# Fitting an antibody to the MSP domain of scs2

A surface crowded with lysines and arginines is an awkward thing to bind. Its flexible, charged side chains are comfortable in water, and a partner must compensate for any water it displaces. This site on the MSP domain of *Schizosaccharomyces pombe* scs2, a vesicle-associated membrane protein-associated protein, also mixes in acidic and nonpolar residues.

Target sequence: MSVECSGELFFYPPFTTMSKELISVHNPNPEPVIFKVKTTAPKHYCVRPNSGKIEPKSTVNVQVLLQAMKEEPAPDFKCRDKFLIQSMAIGDADTSNVENYHEFWTEMEKQGRSIFDRKIRCV

Starting antibody Fv: VH: EVQLVQSGAEVKKPGSSVKVSCKASGYKFTDFDMHWVRQAPGQGLEWIGEIDADDGETNYNQKFKDRATLTVDKSTSTAYMELSSLRSEDTAVYYCARLNLLDDGVVDPLIWGQGTLVTVSS VL: DIQMTQSPSSVSASVGDRVTITCKASQGYGIEIAWYQQKPGKSPKLLIYAADNLQSGVPSRFSDSGSGTDFTLTISSLQPEDFATYFCQQYYVLPETFGGGTKVEIK

Co-folded model of the target and the binder:
Amino acid sequence: MSVECSGELFFYPPFTTMSKELISVHNPNPEPVIFKVKTTAPKHYCVRPNSGKIEPKSTVNVQVLLQAMKEEPAPDFKCRDKFLIQSMAIGDADTSNVENYHEFWTEMEKQGRSIFDRKIRCV
Amino acid sequence: EVQLVQSGAEVKKPGSSVKVSCKASGYKFTDFDMHWVRQAPGQGLEWIGEIDADDGETNYNQKFKDRATLTVDKSTSTAYMELSSLRSEDTAVYYCARLNLLDDGVVDPLIWGQGTLVTVSS
Amino acid sequence: DIQMTQSPSSVSASVGDRVTITCKASQGYGIEIAWYQQKPGKSPKLLIYAADNLQSGVPSRFSDSGSGTDFTLTISSLQPEDFATYFCQQYYVLPETFGGGTKVEIK
Repeated sequence: MSVECSGELFFYPPFTTMSKELISVHNPNPEPVIFKVKTTAPKHYCVRPNSGKIEPKSTVNVQVLLQAMKEEPAPDFKCRDKFLIQSMAIGDADTSNVENYHEFWTEMEKQGRSIFDRKIRCV
Repeated sequence: EVQLVQSGAEVKKPGSSVKVSCKASGYKFTDFDMHWVRQAPGQGLEWIGEIDADDGETNYNQKFKDRATLTVDKSTSTAYMELSSLRSEDTAVYYCARLNLLDDGVVDPLIWGQGTLVTVSS
Repeated sequence: DIQMTQSPSSVSASVGDRVTITCKASQGYGIEIAWYQQKPGKSPKLLIYAADNLQSGVPSRFSDSGSGTDFTLTISSLQPEDFATYFCQQYYVLPETFGGGTKVEIK
């Protein structure tokens, strides 16, 4: 079972200042999961945290900061940006010494654990 | 392991239509957008449009909006590009290509199909 | 639409040469650049996208730079397998557009 979150993320003008939005990511599973966040536009967003662990039945907030633009976009600009939250259940795996969940993710993936995807559109 | 395999070359008459297929394997089809690009002989590349493989949402280059139709079949992991009202200047190699999704770690591969030559002649 | 003006259209170079290819966008708002290599009869092959993200298996002699409207691809020491046509793409602002290409030929 994948994590649960909104399928859309909204940013509002003015775009010449940094904008911050949140994605609440809920783990509905009875075991802990790890997650990571991918985007189509990494130069335009700072994602905090971009990876981590979610305890069973718990929620974490992922902060998405849209970098300030030099000037406002044209009125007909269409945002095509997308985010993908991938997750996997980790069972009893020890995370007490993990500093970088991307490296931990790679190790867990080698064990053949199931990966679940949740796509988020930017509007 | 990631592959995009396109349908074979086609010879068409002016005024007809062509539908090129692009079968994906080696990745979760619905996670990635599919792009279509063409290249006329001796010329550069031209973007036709893109389709979201999950919900079918499309964006077209305005040049092709009235003639191009992009679709997907999720059950077969196959994308299609149909171009109607063909003209001789539509003679080109047509490519499908998968859009990449990035994180601050290892980057997923970006893959092009092998191309499909469509020849429009009388 | 954003026009991508690529130069030069061709370059003759020897193995070991440093080759620089430029793309100029007609507008600089929000664009992202990718660079491709294409050999005759083959599909384009992605080299670099979103600044300094080398595609897996691409040699480190390939690099890019630039911002705003001016972008470059550099091959620091040309190898025999690098003789091909290279082109840029802007892919963030619709419609996506490509440069006209630069043919790198053996001298």

Numbering runs sequentially along each chain. Antibody residues are marked VH or VL, and unmarked residues belong to the target. All structures and binding outcomes here are computed predictions, not measurements. Each mutant is built on and compared with the best design so far, the incumbent.

## The Asp117 edge

The first mutant combines VH D31N with VL I31L, and it ranks lower than the starting design. VH Asp31 in CDR-H1 sits close to the like-charged Asp117, and asparagine replaces that pairing with a hydrogen bond. VL residue 31 has no steady contact in either form. A salt bridge from VH Glu57 to Lys78 disappears while VL Asp52 gains one to Lys43, so the contacts offer no clear explanation.

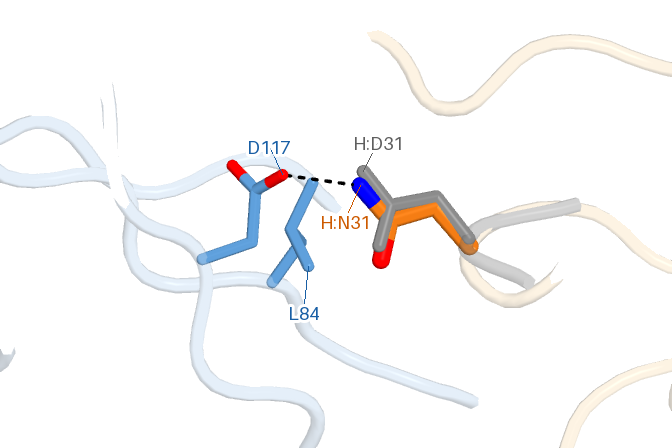
VH D31N beside Leu84 and Asp117, with the old side chain in gray, the new one in orange and target residues in blue. Here and below, any dashes link polar atoms that lie close in one sampled model; the text follows the consensus of the predictions, so the two can differ.

## Arg80 and the Lys38 strand

With VH E50G, N100H and D104N, the modelled interaction gets far weaker. In the incumbent, VH Glu50 forms a salt bridge with Arg80, VH Asn100 grazes Thr40, and VH Asp104 hydrogen-bonds to the target's Asn50. The mutant cannot be placed reliably, so its contacts are unknown. Removing acids opposite a basic surface is a plausible cause.

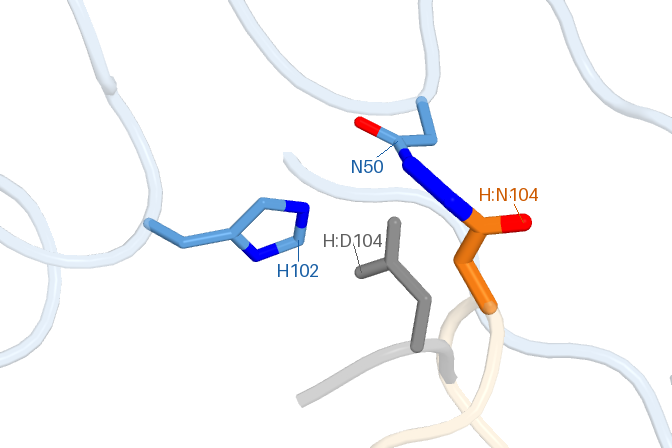
VH D104N with the target's Asn50 and His102.

VH K28N, E50W and L101E together are predicted to be highly deleterious. They replace a lysine lying against Asp117, the acid paired with Arg80, and a leucine resting on Lys38, Thr39, Thr40 and Leu84. Again, no trustworthy pose emerges. This mutant and the previous one both lose VH Glu50, which makes that loss a suspect without isolating it.

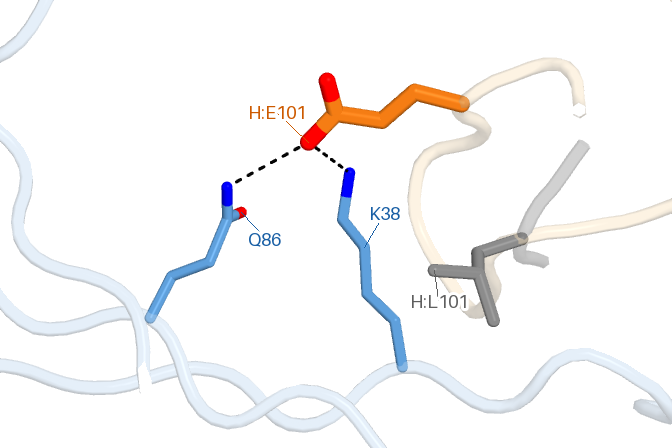
VH L101E near Lys38 and Gln86, with the old binder overlaid on the new pose.

## CDR-L3, CDR-H3 and their neighbours

Pairing VH N59W with VL Y92D is predicted to be neutral. VL Tyr92 in CDR-L3 lies against Ala41, His44 and Phe77 and hydrogen-bonds to Arg80 and Asp81, whereas aspartate makes only a hydrogen bond to His44. In CDR-H2, VH Trp59 stays on Lys78 and extends to Arg80, perhaps offsetting the lost ring.

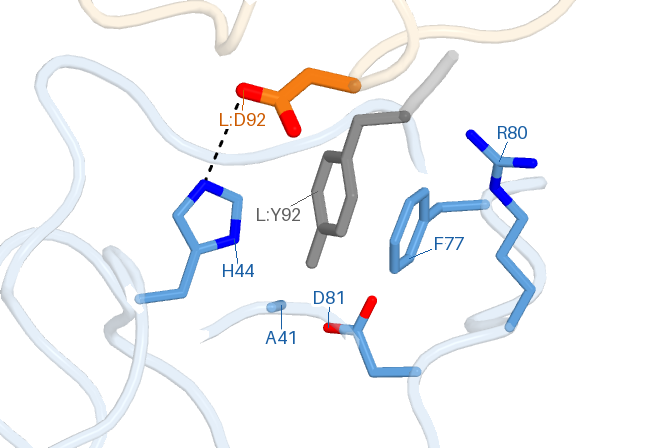
VL Y92D among Ala41, His44, Phe77, Arg80 and Asp81.

The mutant carrying VH D31N, VH L102W and VL Y29I ranks about level with the incumbent. VH Leu102 in CDR-H3 touches Pro42 and makes a backbone hydrogen bond with Thr39. In a shifted pose, tryptophan instead covers Lys38 to Thr40, Lys82 to Leu84, and Lys119. VH Asn31 bonds to Asp117, and VL Ile29 finds no steady partner. VH Leu101 loses packing, which may cancel the gain.

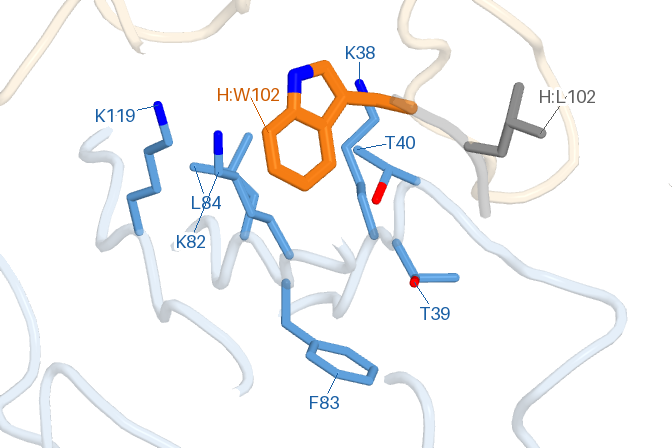
VH L102W with Lys38 to Thr40, Lys82 to Leu84, and Lys119.

VH L102F with VL Y92R makes the modelled interaction stronger, and this mutant becomes the incumbent. Phenylalanine occupies the patch formed by Lys38 to Thr40 and Lys82 to Leu84, while VH Asp103 inherits the contacts with Thr39 and Pro42. A flat ring plausibly suits the leucine and the hydrocarbon stems of the lysines there. VL Arg92 gives up some of tyrosine's packing but hydrogen-bonds to His44 and forms a salt bridge with Asp81. Either edit, or both, could be responsible.

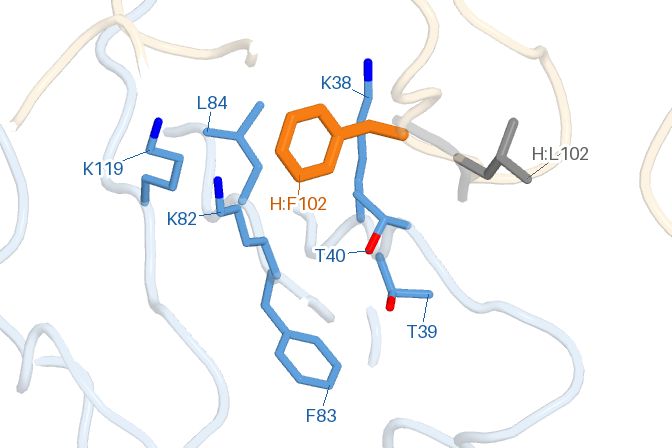
VH L102F with Lys38 to Thr40, Lys82 to Leu84, and Lys119.

Adding VH F102Y and VL A51S is predicted to be slightly helpful, and both are carried forward. Tyrosine covers the same residues as phenylalanine, and VL residue 51 in CDR-L2 only brushes Lys43 before and after. Each edit adds a hydroxyl, but no new contact accounts for the small gain.

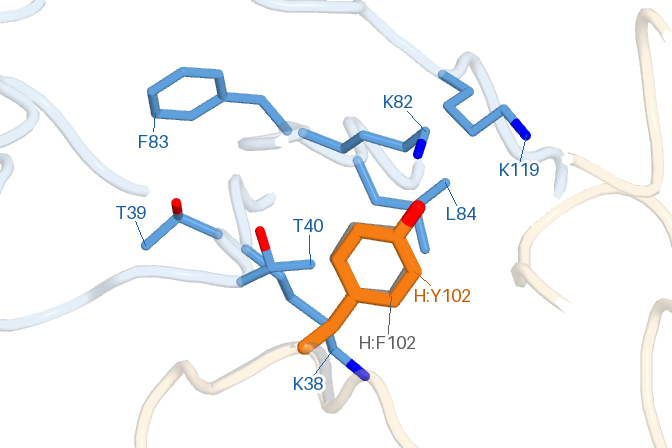
VH F102Y with Lys38 to Thr40, Lys82 to Leu84, and Lys119.

Next, VH K28N with VL R92N ranks lower. VH residue 28 trades packing against Asp117 for a hydrogen bond to it. VL Asn92 loses arginine's hold on His44 and Asp81 and merely skims Arg80. That loss seems the likelier cause, since asparagine has neither arginine's reach nor its charge.

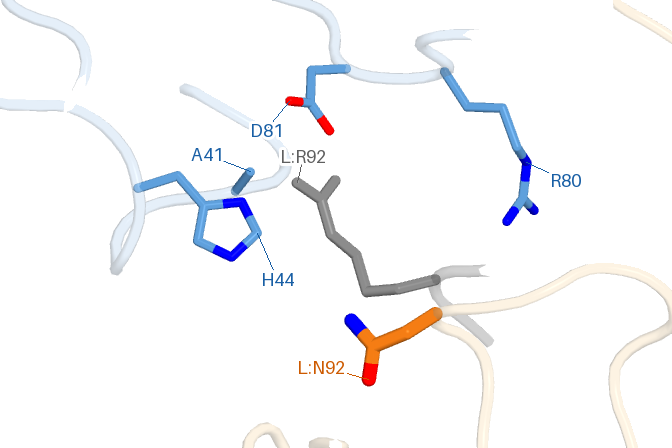
VL R92N with Ala41, His44, Arg80 and Asp81.

VH N100Q plus VL V93Y leaves the modelled interaction about unchanged. The longer glutamine settles against Thr40, which asparagine hardly reaches, and tyrosine meets Phe77 where valine has no steady contact. Extra contact alone is apparently not enough, and neither edit is kept.

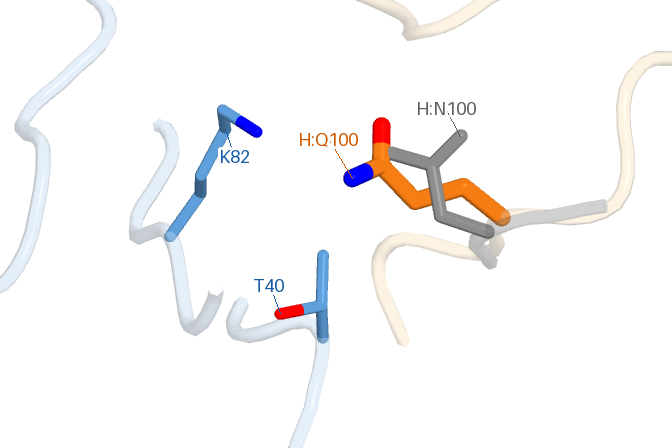
VH N100Q beside Thr40 and Lys82.

## The basic residues from Lys78 to Arg121

Combining VH N59Q with VL Y91W and E96W is predicted to be very harmful. VH residue 59 loses its hydrogen bond to Lys78. Arg80 loses both the backbone hydrogen bond from VL residue 91, which now lies on Thr40, and its salt bridge with VL Glu96. The pose shifts, and VL Trp96 makes no lasting contact. Putting bulk where an acid met Arg80 may be the main cost.

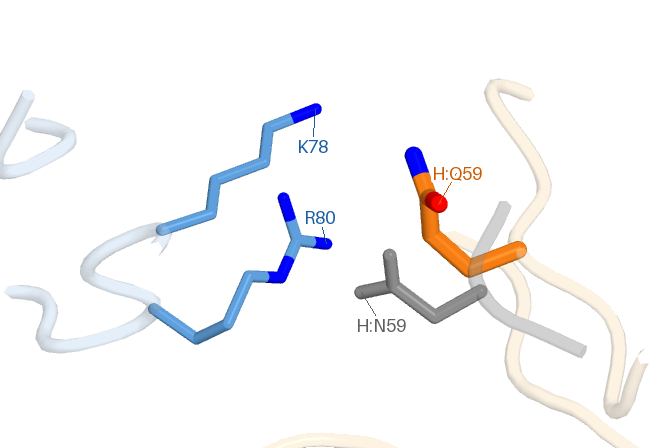
VH N59Q beside Lys78 and Arg80.

VH D31N with VH D54E is predicted to be harmless, though the incumbent stays. VH Asn31 again bonds to Asp117. In CDR-H2, VH Asp54 pairs with Arg121, and the longer glutamate reaches Lys119 as well. VH Asp52 already engages both in the starting design, so more pairing may add little.

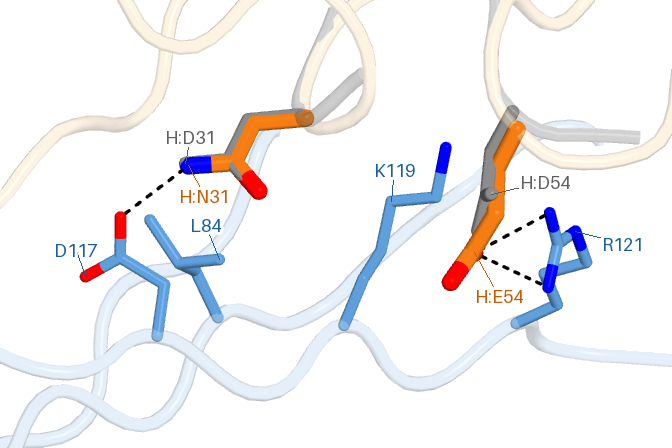
VH D31N and D54E with Leu84, Asp117, Lys119 and Arg121.

The mutant with VH D33W and Y102M ranks far lower. VH Trp33 lies against Lys82 and Lys119 but cannot reproduce aspartate's salt bridge to Lys82. VH Met102 leaves the ring's patch for Thr39 and Pro42, as the original leucine did, and the pose shifts. The lost charge and the lost ring could both contribute.

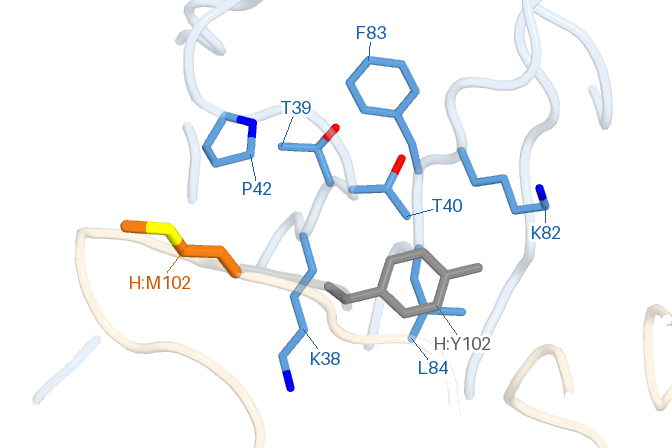
VH Y102M with Lys38 to Thr40, Pro42, and Lys82 to Leu84.

## CDR-L1 and the surface around Thr39

VL Y29K and Y91W are predicted to be neutral together and are not retained. In CDR-L1, lysine keeps tyrosine's contact with Glu71 and adds Pro73 and the backbone of Glu72. VL Trp91 preserves the backbone bond to Arg80. Its tolerance here suggests that the earlier large drop involving VL Y91W depends on the accompanying edits.

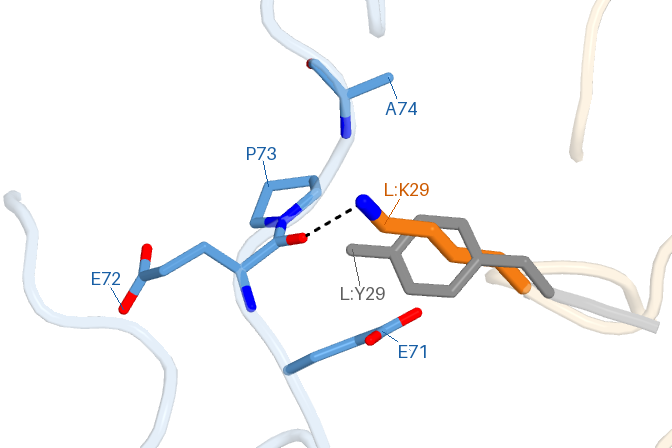
VL Y29K alongside Glu71, Glu72, Pro73 and Ala74.

The modelled interaction gets weaker with VH D31N and Y102W. Tryptophan retains tyrosine's contacts and adds Lys119, while VH Asn31 bonds to Asp117. Nearby, Arg121 exchanges contacts with VH Asp54 and VH Asp55 for ones with VH Glu57. The larger ring may disturb that network, but its effect cannot be separated from that of VH D31N.

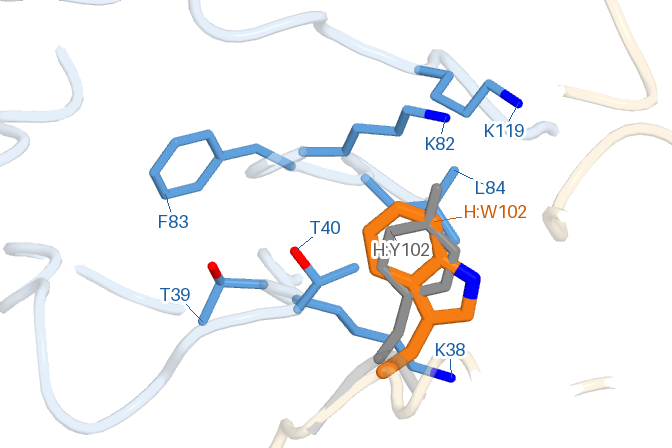
VH Y102W with Lys38 to Thr40, Lys82 to Leu84, and Lys119.

VH D103S, VL I31L and VL E32D are predicted to be beneficial, and all three enter the incumbent. Serine keeps the Thr39 backbone bond and the Pro42 contact, neither of which requires a charge. VL Leu31 gains a backbone hydrogen bond to Lys43, and the shorter VL Asp32 nestles against His44 while still hydrogen-bonding to it. A closer fit of CDR-L1 is a reasonable inference, although VL I31L also appears in the lower-ranking first mutant.

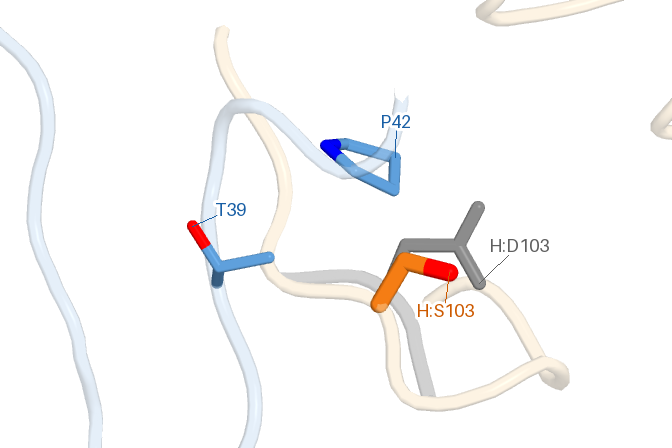
VH D103S beside Thr39 and Pro42.

With VH D31N, VH Y102F and VL E96D, the design ranks lower. Local contacts largely survive: VH Asn31 bonds to Asp117, phenylalanine covers tyrosine's patch, and VL Asp96 still pairs with Arg80. The cost may lie elsewhere, as VH Asp52 and VH Asp54 lose their salt bridges to Arg121, though VH Glu57 gains one, and VL Leu31 releases Lys43.

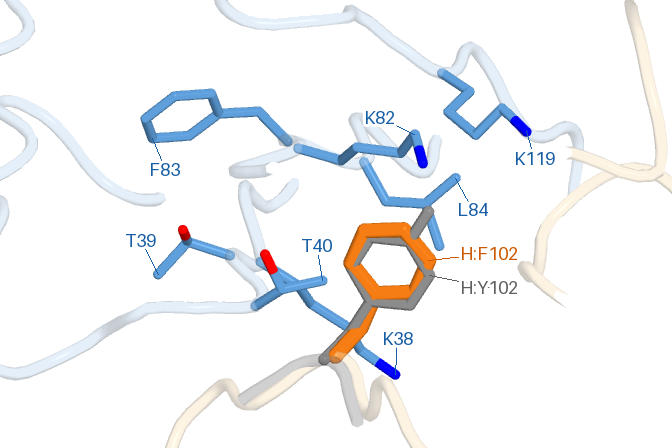
VH Y102F with Lys38 to Thr40, Lys82 to Leu84, and Lys119.

## The whole interface

The best design carries VH L102Y and D103S with VL I31L, E32D, A51S and Y92R. It ranks far higher than the start, and its interface is predicted with moderate confidence.

Final sequence: VH: EVQLVQSGAEVKKPGSSVKVSCKASGYKFTDFDMHWVRQAPGQGLEWIGEIDADDGETNYNQKFKDRATLTVDKSTSTAYMELSSLRSEDTAVYYCARLNLYSDGVVDPLIWGQGTLVTVSS VL: DIQMTQSPSSVSASVGDRVTITCKASQGYGLDIAWYQQKPGKSPKLLIYASDNLQSGVPSRFSDSGSGTDFTLTISSLQPEDFATYFCQQYRVLPETFGGGTKVEIK

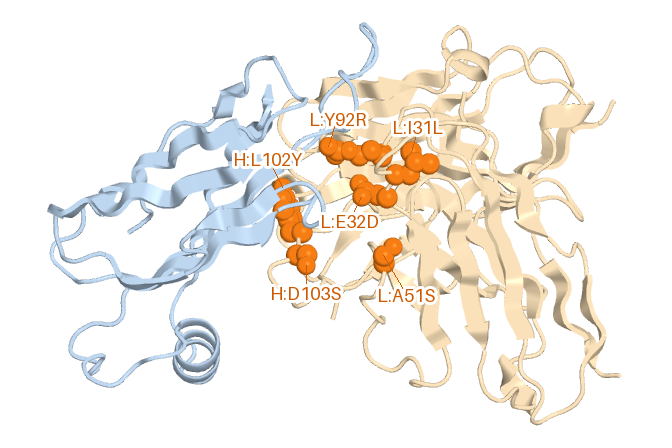
The final complex, with the target in pale blue, the binder in pale orange and side chains that differ from the start as orange spheres.

Because every mutant combines edits, preferences at single positions remain inferences. The predictions favor acids facing the basic residues: VH Asp33 at Lys82, VH Glu50 and VL Glu96 at Arg80, and the CDR-H2 aspartates around Lys119 and Arg121. They also favor a ring at VH 102 lying between Lys38 and Leu84, with tyrosine perhaps just ahead of phenylalanine and no evident benefit from tryptophan. Beside it, a small serine at VH 103 suffices for the backbone bond to Thr39. On the light chain, they favor VL Arg92 against Asp81 and His44, with VL Leu31 and VL Asp32 along Lys43 and His44.

The main thing to avoid is removing the acids facing Arg80 and Lys82, since every large predicted loss includes swapping one for tryptophan or glycine. Be wary, too, of repairs that only look good locally: VH D31N consistently turns a like-charge pairing into a hydrogen bond, yet no mutant containing it ranks higher than its incumbent.